# Substitutions in a minibinder against RecX

The starting design was a 70-residue minibinder with a helix, two strands and a second helix, and its target was the regulatory protein RecX from Cytophagia. How it sat on RecX was uncertain, because the model could not place it reliably. All structures and binding effects described here were predicted by computer, and none was measured in a laboratory.

Target sequence: MTEYLKDALRKAASFCAYQERTQQEVRKRLDAWDIYGDDAEEIIAELITQGYLSEERFATSFAGGKFRVKGWGKRKIAQHLKQRGITGRNLETALADIKPDDYRARLAELLDKKRRTLHDDNPLVVKQKLARYALSKGFEMGLIWEVLGGED

Starting binder sequence: QISEAELERARARVAELFERATGVPATVVAGSRETRDGRPAPSFLFYLDGDDDDAFEAAFRRYFRAVERQ

Co-folded model of the target and the binder:
């Protein structure tokens, strides 16, 4: 590996150390340094070997963090992981790491908090607003109806 | 294997640096990764209030630029 590529490796390692990254993000950064093709893939392989870069770790950490901190449902989490090039096993494993009981409980908690901010007197309007809110967070309609005590 | 106390210190320092560099607070989640030598090192994810992805990217760019100067 040339001195130029060794310098790029050091910069890329720093880029990963300060924030979890996907391979897609690292490629984009390397491309901005005019490093692409076989050279970029060699650096990415070394970052993976050194533990700086892991798409499995990224997916699991991203899904858990968005769920716990931002209250995202699995549909929104999946959408954003796919946008970052994460699909297949890494995506499925990350979503499966969110246990069903925790998932339902978090949705109920978010809906209770949102309900307290609503001032409408009509219960149908309240339910519609709550459902719209939960949909925007990426929760599945079937689960939303179940938690709201919904009638089909 | 990083202790919970060491992770918390790293989390707090990173959160402080982020706020100093960007002017906005972030919720920082810290975990660990394994280096090639088998030694643990911290890893981080950042969250701002709200769901504004553009605001996040702008803030993170300022943060990372500040970190690169160190």
């Amino acid at each position: 590996m040339t001195e130029y590529l060794k310098d790029a490796l050091r910069k890329a390692a720093s880029f990963c150390a300060y924030q979890e990254r996907t391979q897609q993000e690292v490629r984009k950064r390397l491309d901005a340094w005019d490093i692409y093709g076989d050279d970029a893939e060699e650096i990415i392989a070394e970052l993976i070997t050194q533990g700086y870069l892991s798409e499995e770790r990224f997916a699991t950490s991203f899904a858990g963090g968005k769920f716990r901190v931002k209250g995202w449902g699995k549909r929104k989490i999946a959408q954003h992981l796919k946008q970052r090039g994460i699909t297949g096993r890494n995506l499925e494993t990350a979503l499966a790491d969110i246990k069903p009981d925790d998932y339902r409980a978090r949705l109920a908690e978010l809906l209770d908090k949102k309900r307290r901010t609503l001032h409408d007197d009509n219960p149908l309007v309240v339910k519609q607003k709550l459902a719209r809110y939960a949909l925007s967070k990426g929760f599945e309609m079937g689960l939303i109806w179940e938690v709201l005590g919904g009638e089909d | 294997q990083i202790s919970e106390a060491e992770l918390e210190r790293a989390r707090a320092r990173v959160a402080e640096l982020f706020e100093r560099a960007t002017g906005v607070p972030a919720t920082v989640v810290a975990g660990s990764r394994e280096t090639r030598d088998g030694r643990p090192a911290p890893s981080f994810l950042f969250y701002l209030d709200g769901d504004d992805d553009d605001a996040f990217e702008a803030a993170f760019r300022r943060y990372f630029r500040a970190v690169e100067r160190q």

## The strands and their surroundings

The first variant changed binder Arg33 to Lys, in strand 1, and scored below the starting design. Lysine keeps the positive charge but gives up arginine's flat guanidinium group. Neither design had a dependable position on the target, so the drop could not be traced to a contact.

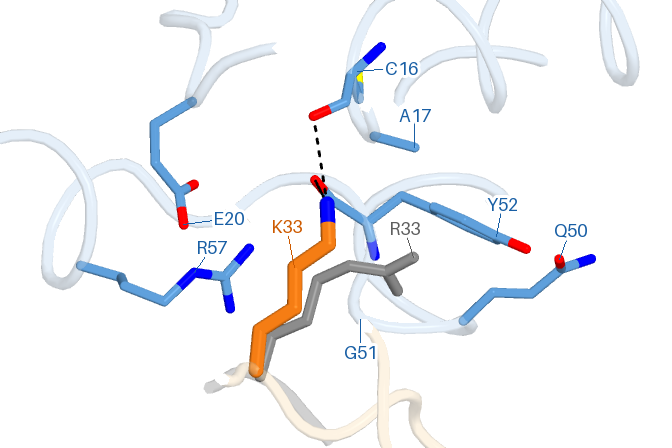
Binder Arg33 to Lys, with the old side chain in gray, the new one in orange, and target residues including Glu20, Tyr52 and Arg57 in blue. Dashes in these pictures mark polar contacts in a single prediction; the text goes by what most predictions agree on, which may be fewer bonds.

Changing binder Tyr47 to Ala, in strand 2, made the design less likely to bind than the start, by the model. A large aromatic side chain became a methyl group, but with the placement still uncertain, there was no telling what the ring had touched.

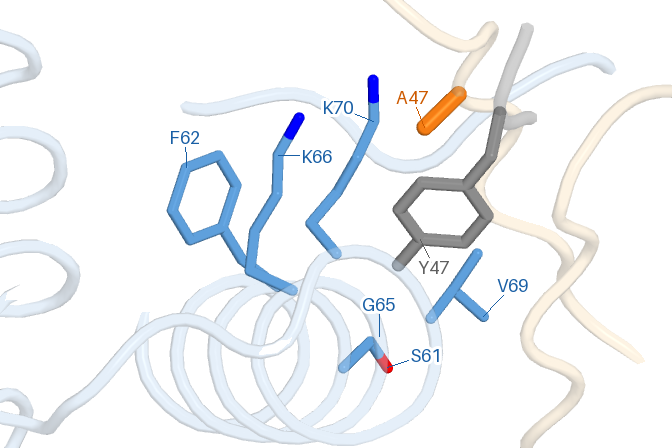
Binder Tyr47 to Ala, with target Gly65, Lys66, Val69 and Lys70.

In helix 2, binder Val67 to Ile scored about level with the start and was not kept. The slightly larger branched side chain left the binding arrangement unresolved.

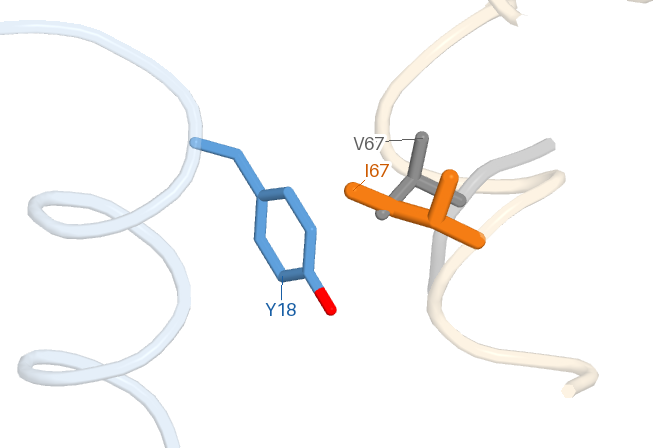
Binder Val67 to Ile, with target Tyr18.

Binder Leu48 to Phe, in the loop after strand 2, scored below the start. It exchanged an aliphatic side chain for an aromatic one, and there were no trustworthy contacts to explain the cost.

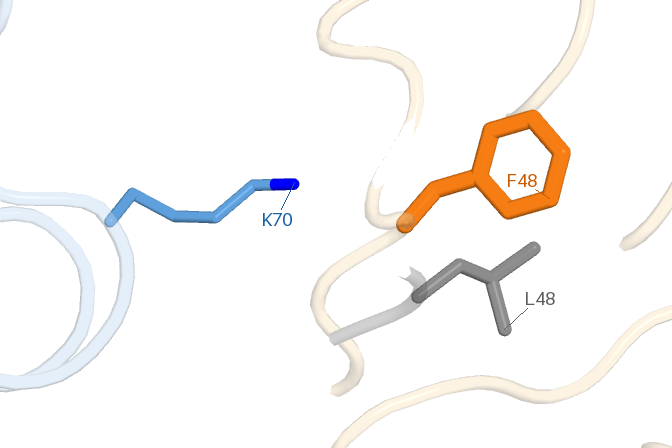
Binder Leu48 to Phe, with target Lys70.

With binder Phe46 changed to Ile, in strand 2, the variant scored far above the start and became the best design so far. The binder now took a definite position, with the backbone of its Ile46 hydrogen-bonded to target Gln19. Since this was a backbone contact, the side chain probably helped indirectly. Beta-branched isoleucine favors an extended strand and may have steadied this one, or the phenyl ring may have obstructed a close approach. Ile46 was carried forward.

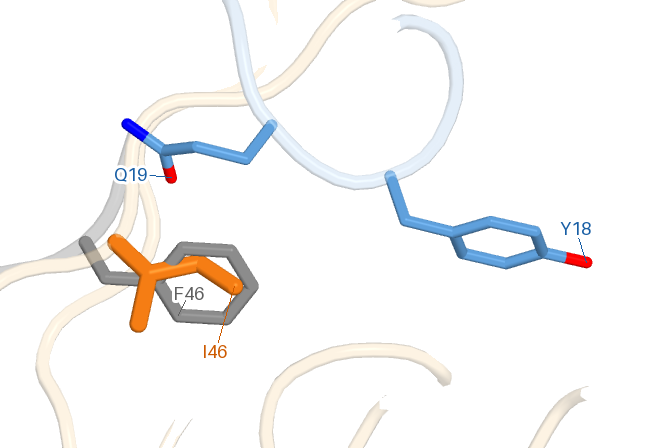
Binder Phe46 to Ile, with target Tyr18 and Gln19.

## Side chains of helix 2 and the strands

Binder Glu57 to Asp, in helix 2, scored below the Ile46 design. The glutamate had formed a salt bridge with target Arg21, despite lying near the negatively charged target Glu25. Aspartate made no lasting contact with the target. It has the same charge but is a methylene shorter, which suggests that the salt bridge depended on reach.

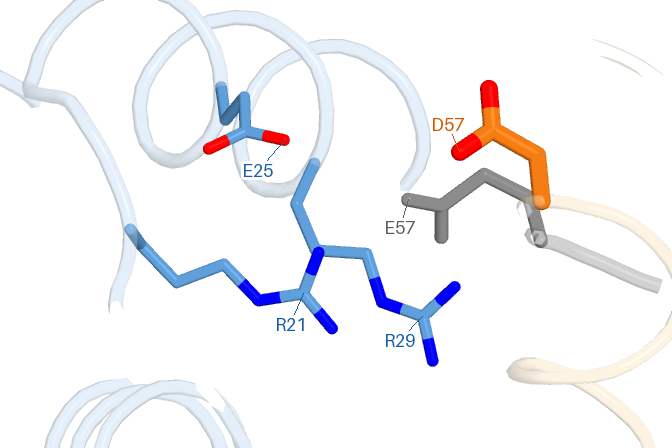
Binder Glu57 to Asp, with target Arg21, Glu25 and Arg29.

Further along that helix, binder Phe60 to Met left the design about as likely to bind, by the model, and was not adopted. The phenyl ring had rested against target Phe15, Tyr18, Gln19 and Arg21, whereas methionine only grazed Gln19 and Arg21. The backbone bond from binder Ile46 to target Gln19 disappeared, as did a salt bridge from binder Asp51 to target Lys76. Binder Tyr63 gained a hydrogen bond to the backbone of target Tyr18. The contacts did not fully explain why those losses cost so little.

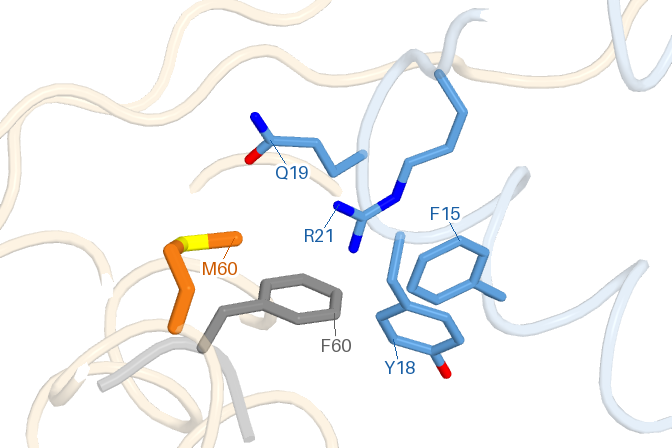
Binder Phe60 to Met, with target Phe15, Tyr18, Gln19 and Arg21.

Binder Arg33 to Lys, this time made in the Ile46 design, scored far below it. From strand 1, the arginine had lain against target Tyr52 and Arg57, and with lysine the model could no longer settle on a placement. A guanidinium group can stack on aromatic rings and even on other arginines, so its shape probably mattered more than charge alone. That would also fit the earlier drop with this substitution.

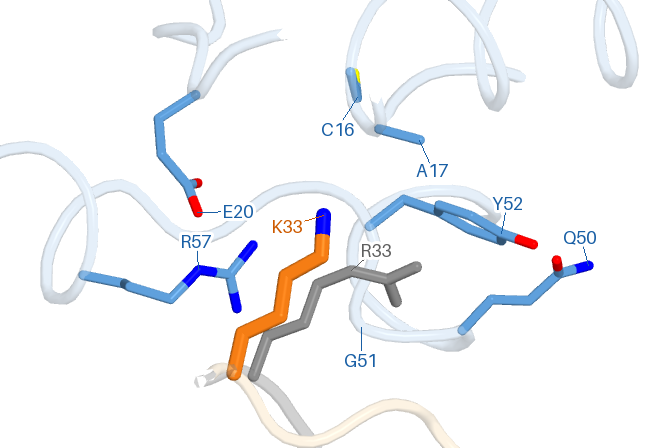
Binder Arg33 to Lys, with target Glu20, Gln50, Tyr52 and Arg57.

By the model, binder Phe60 to Tyr, in helix 2, was far less likely to bind than the best design so far. Tyrosine still leaned on target Phe15, Gln19 and Arg21 and added hydrogen bonds to Arg21 and the Phe15 backbone, but the packing against target Tyr18 was gone. Burying a hydroxyl means stripping water from it, and accommodating it may also have shifted the ring. Given that methionine was tolerated, the site seemed to prefer a nonpolar occupant.

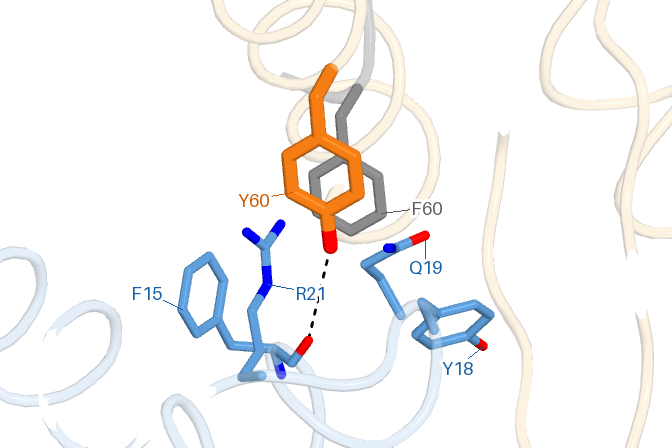
Binder Phe60 to Tyr, with target Phe15, Tyr18, Gln19 and Arg21.

In strand 2, binder Tyr47 to Pro scored far below the best design so far. The tyrosine had covered target Gly65, Lys66, Val69 and Lys70, a helical surface where glycine leaves room for a ring. The proline variant could not be placed with any certainty. Besides removing the aromatic ring, proline lacks a backbone NH and may have distorted the strand.

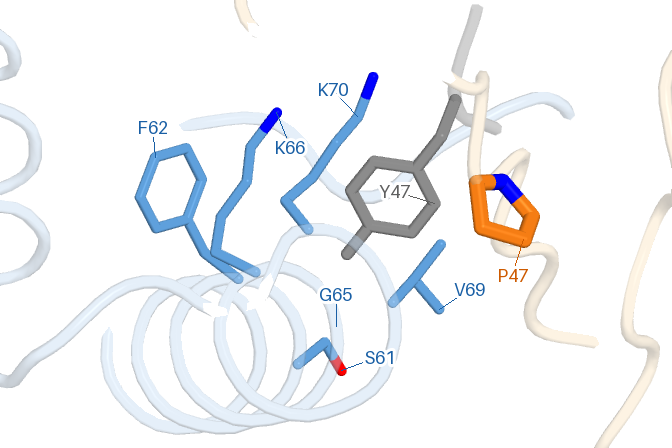
Binder Tyr47 to Pro, with target Gly65, Lys66, Val69 and Lys70.

Changing binder Phe56 to Tyr, in helix 2, lowered the modelled likelihood of binding. Phenylalanine had sat against target Gln19, which tyrosine only brushed. Binder Ile46 lost its backbone bond to that glutamine, binder Asp51 its salt bridge with target Lys76, and binder Phe60 its contact with target Phe15. A new hydrogen bond from binder Tyr63 to the target Tyr18 backbone apparently did not compensate. The added hydroxyl may have nudged the binder out of position.

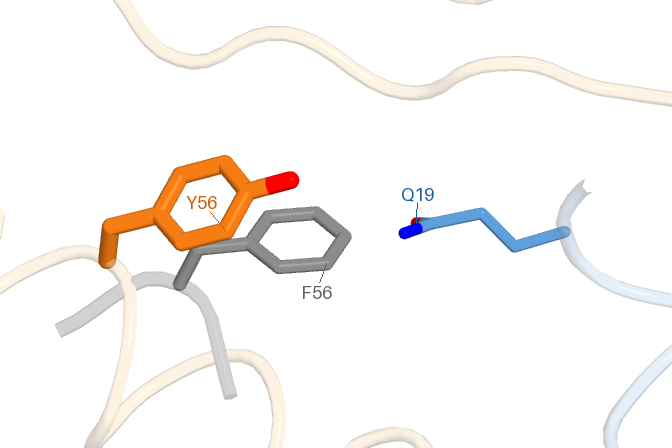
Binder Phe56 to Tyr, with target Gln19.

## Strand 2 and the following loop

Binder Leu45 to Asn, in strand 2, scored far above the Ile46 design and was carried forward in the new best design so far. Leucine had pressed against target Glu20 and Ser61. Asparagine stayed against Glu20 and formed hydrogen bonds with target Gln19 and Ser61. An amide of similar size probably suited this polar patch because it could pair with groups that leucine only covered. Elsewhere, binder Asp51 gained a salt bridge with target Lys70 and a hydrogen bond to target Trp72, while binder Ser43 stopped packing against target Glu20.

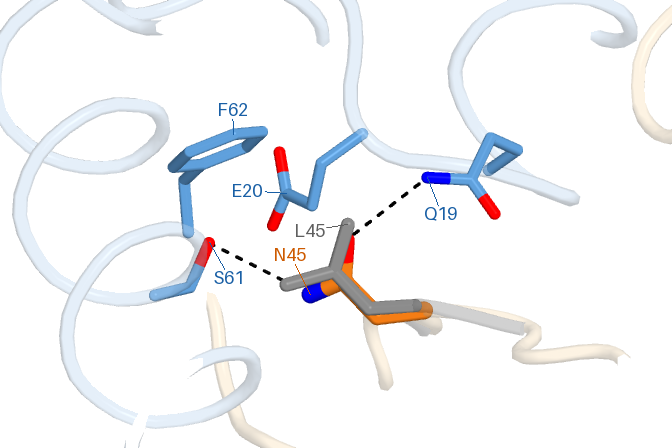
Binder Leu45 to Asn, with target Gln19, Glu20, Ser61 and Phe62.

In the loop, binder Gly50 to Gln scored about the same as the best design so far, and glycine stayed. The glycine backbone had hydrogen-bonded to target Lys70, which glutamine hardly reached. The backbone of binder Asp49 picked up a bond to that lysine, while binder Asp51 lost its salt bridge with target Lys76. The loop seemed able to rearrange its contacts at little net cost.

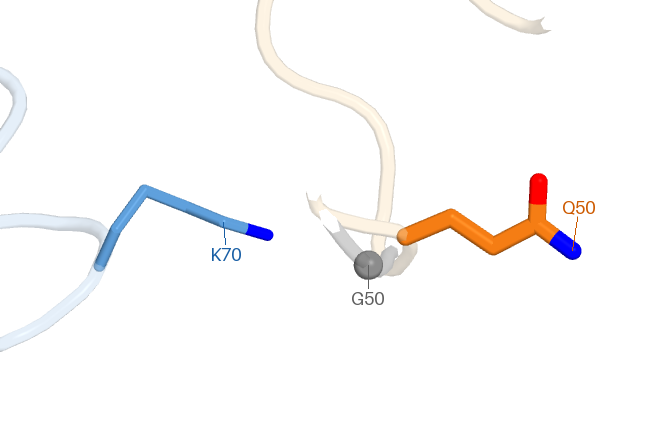
Binder Gly50 to Gln, with target Lys70.

## Where helix 2 and strand 2 meet the target

Binder Tyr63 to Phe, in helix 2, made the design more likely to bind, by the model, and joined Ile46 and Asn45 in the best design so far. Both rings lay against target Tyr18, so the contacts alone did not explain the gain. Possibly the ring did the useful work, while the hydroxyl, which had no target partner in the preceding design, was costly to bury.

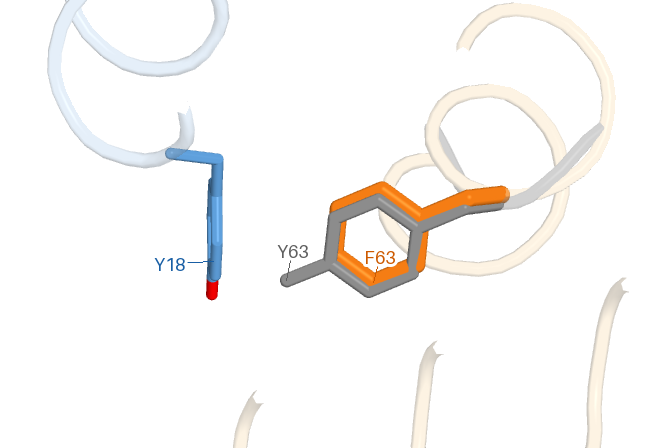
Binder Tyr63 to Phe, with target Tyr18.

On this background, binder Tyr47 to Ala, in strand 2, scored far below the best design so far. The ring's contacts with target Gly65, Lys66, Val69 and Lys70 vanished, and alanine made no stable ones of its own. Binder Thr27 also came away from target Val69. Together with the earlier alanine and proline variants, this suggested that the ring anchored that side of the interface.

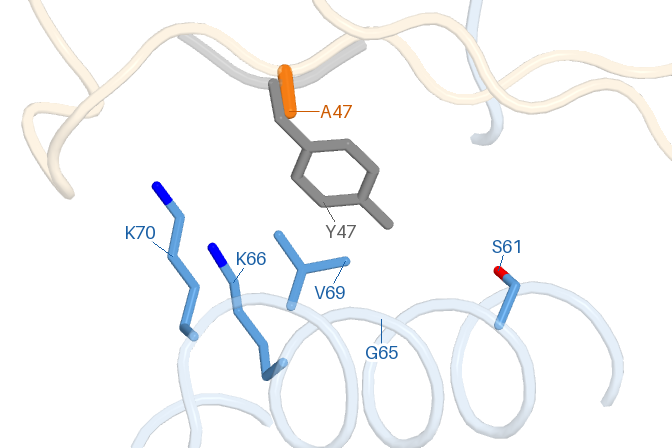
Binder Tyr47 to Ala, with target Ser61, Gly65, Lys66, Val69 and Lys70.

Binder Ser43 to Trp, in the same strand, scored below the best design so far. Serine had hydrogen-bonded to target Glu20, whereas tryptophan only skimmed target Ala17 and Glu20. The backbone pairing of binder Phe44 with target Glu20 broke, as did the bond from binder Asn45 to target Gln19. Binder Arg33 left target Tyr52 for a salt bridge with target Glu20, with its charge now near the positive target Arg57, and binder Arg36 met target Thr49. The bulky indole probably pushed the strand away from the target loop.

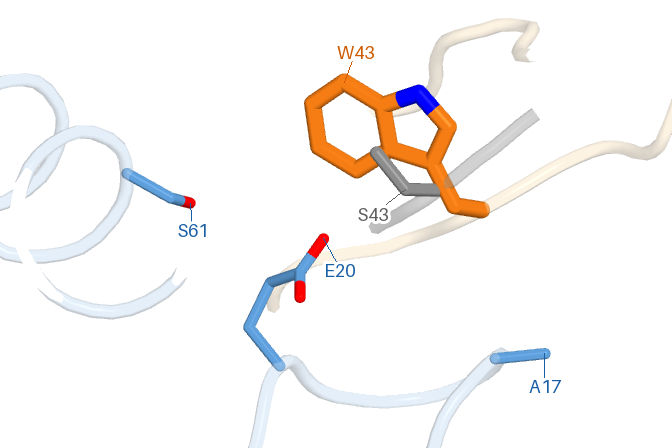
Binder Ser43 to Trp, with target Ala17, Glu20 and Ser61.

Changing binder Phe64 to Ser, in helix 2, left the predicted likelihood of binding essentially unchanged, and the substitution was not kept. The ring had touched target Ser14 and Phe15, while serine had no consistent partner. Binder Glu57 gained a salt bridge with target Arg29, and binder Phe60 lost its contact with target Arg21. Either the ring contributed little or the new salt bridge offset its loss.

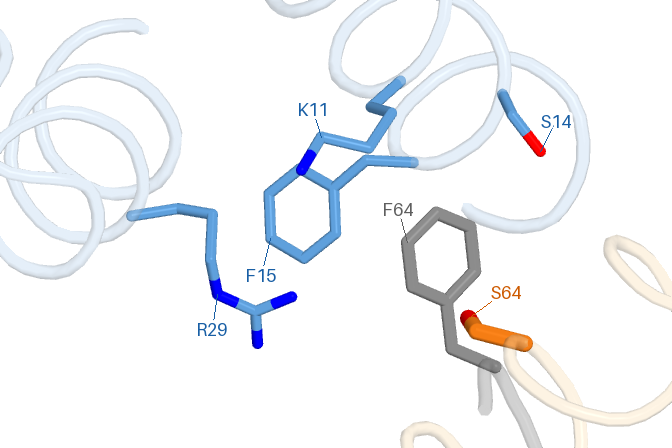
Binder Phe64 to Ser, with target Lys11, Ser14, Phe15 and Arg29.

## The whole interface

The best design overall combined Phe46 to Ile, Leu45 to Asn and Tyr63 to Phe. It scored far above the start, and the model was confident of its interface.

Final binder sequence: QISEAELERARARVAELFERATGVPATVVAGSRETRDGRPAPSFNIYLDGDDDDAFEAAFRRFFRAVERQ

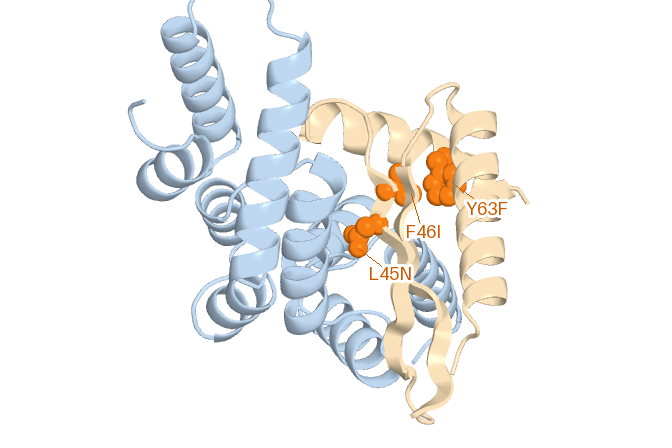
The final complex, with the target in pale blue, the binder in pale orange and the side chains that differ from the start as orange spheres.

The predictions favored a binder strand lying closely along the target's Gln19 and Glu20, held by backbone hydrogen bonds from binder positions 44 and 46. That strand did best with a small polar serine at 43, a hydrogen-bonding asparagine at 45 and a beta-branched isoleucine at 46. Around it, the model preferred a tyrosine ring at binder position 47, against the target helix from Gly65 to Lys70, and arginine at 33, against target Tyr52 and Arg57.

On binder helix 2, the predictions favored nonpolar side chains at 56, 60 and 63, facing the patch formed by target Phe15, Tyr18 and Gln19. Phenylalanine scored above tyrosine at each, and methionine was tolerated at 60. Position 57 did better with glutamate, which was long enough to reach target Arg21. Binder positions 50 and 64 accepted the substitutions tried, as did 67, although it was varied only while the placement was uncertain.

By the model, the binder residues to avoid were lysine at 33, bulky tryptophan at 43, leucine at 45, phenylalanine at 46, alanine or proline at 47, the shorter aspartate at 57, and tyrosine at 56, 63 and especially 60. Phenylalanine at 48 was also disfavored, though it was tried only in the starting design.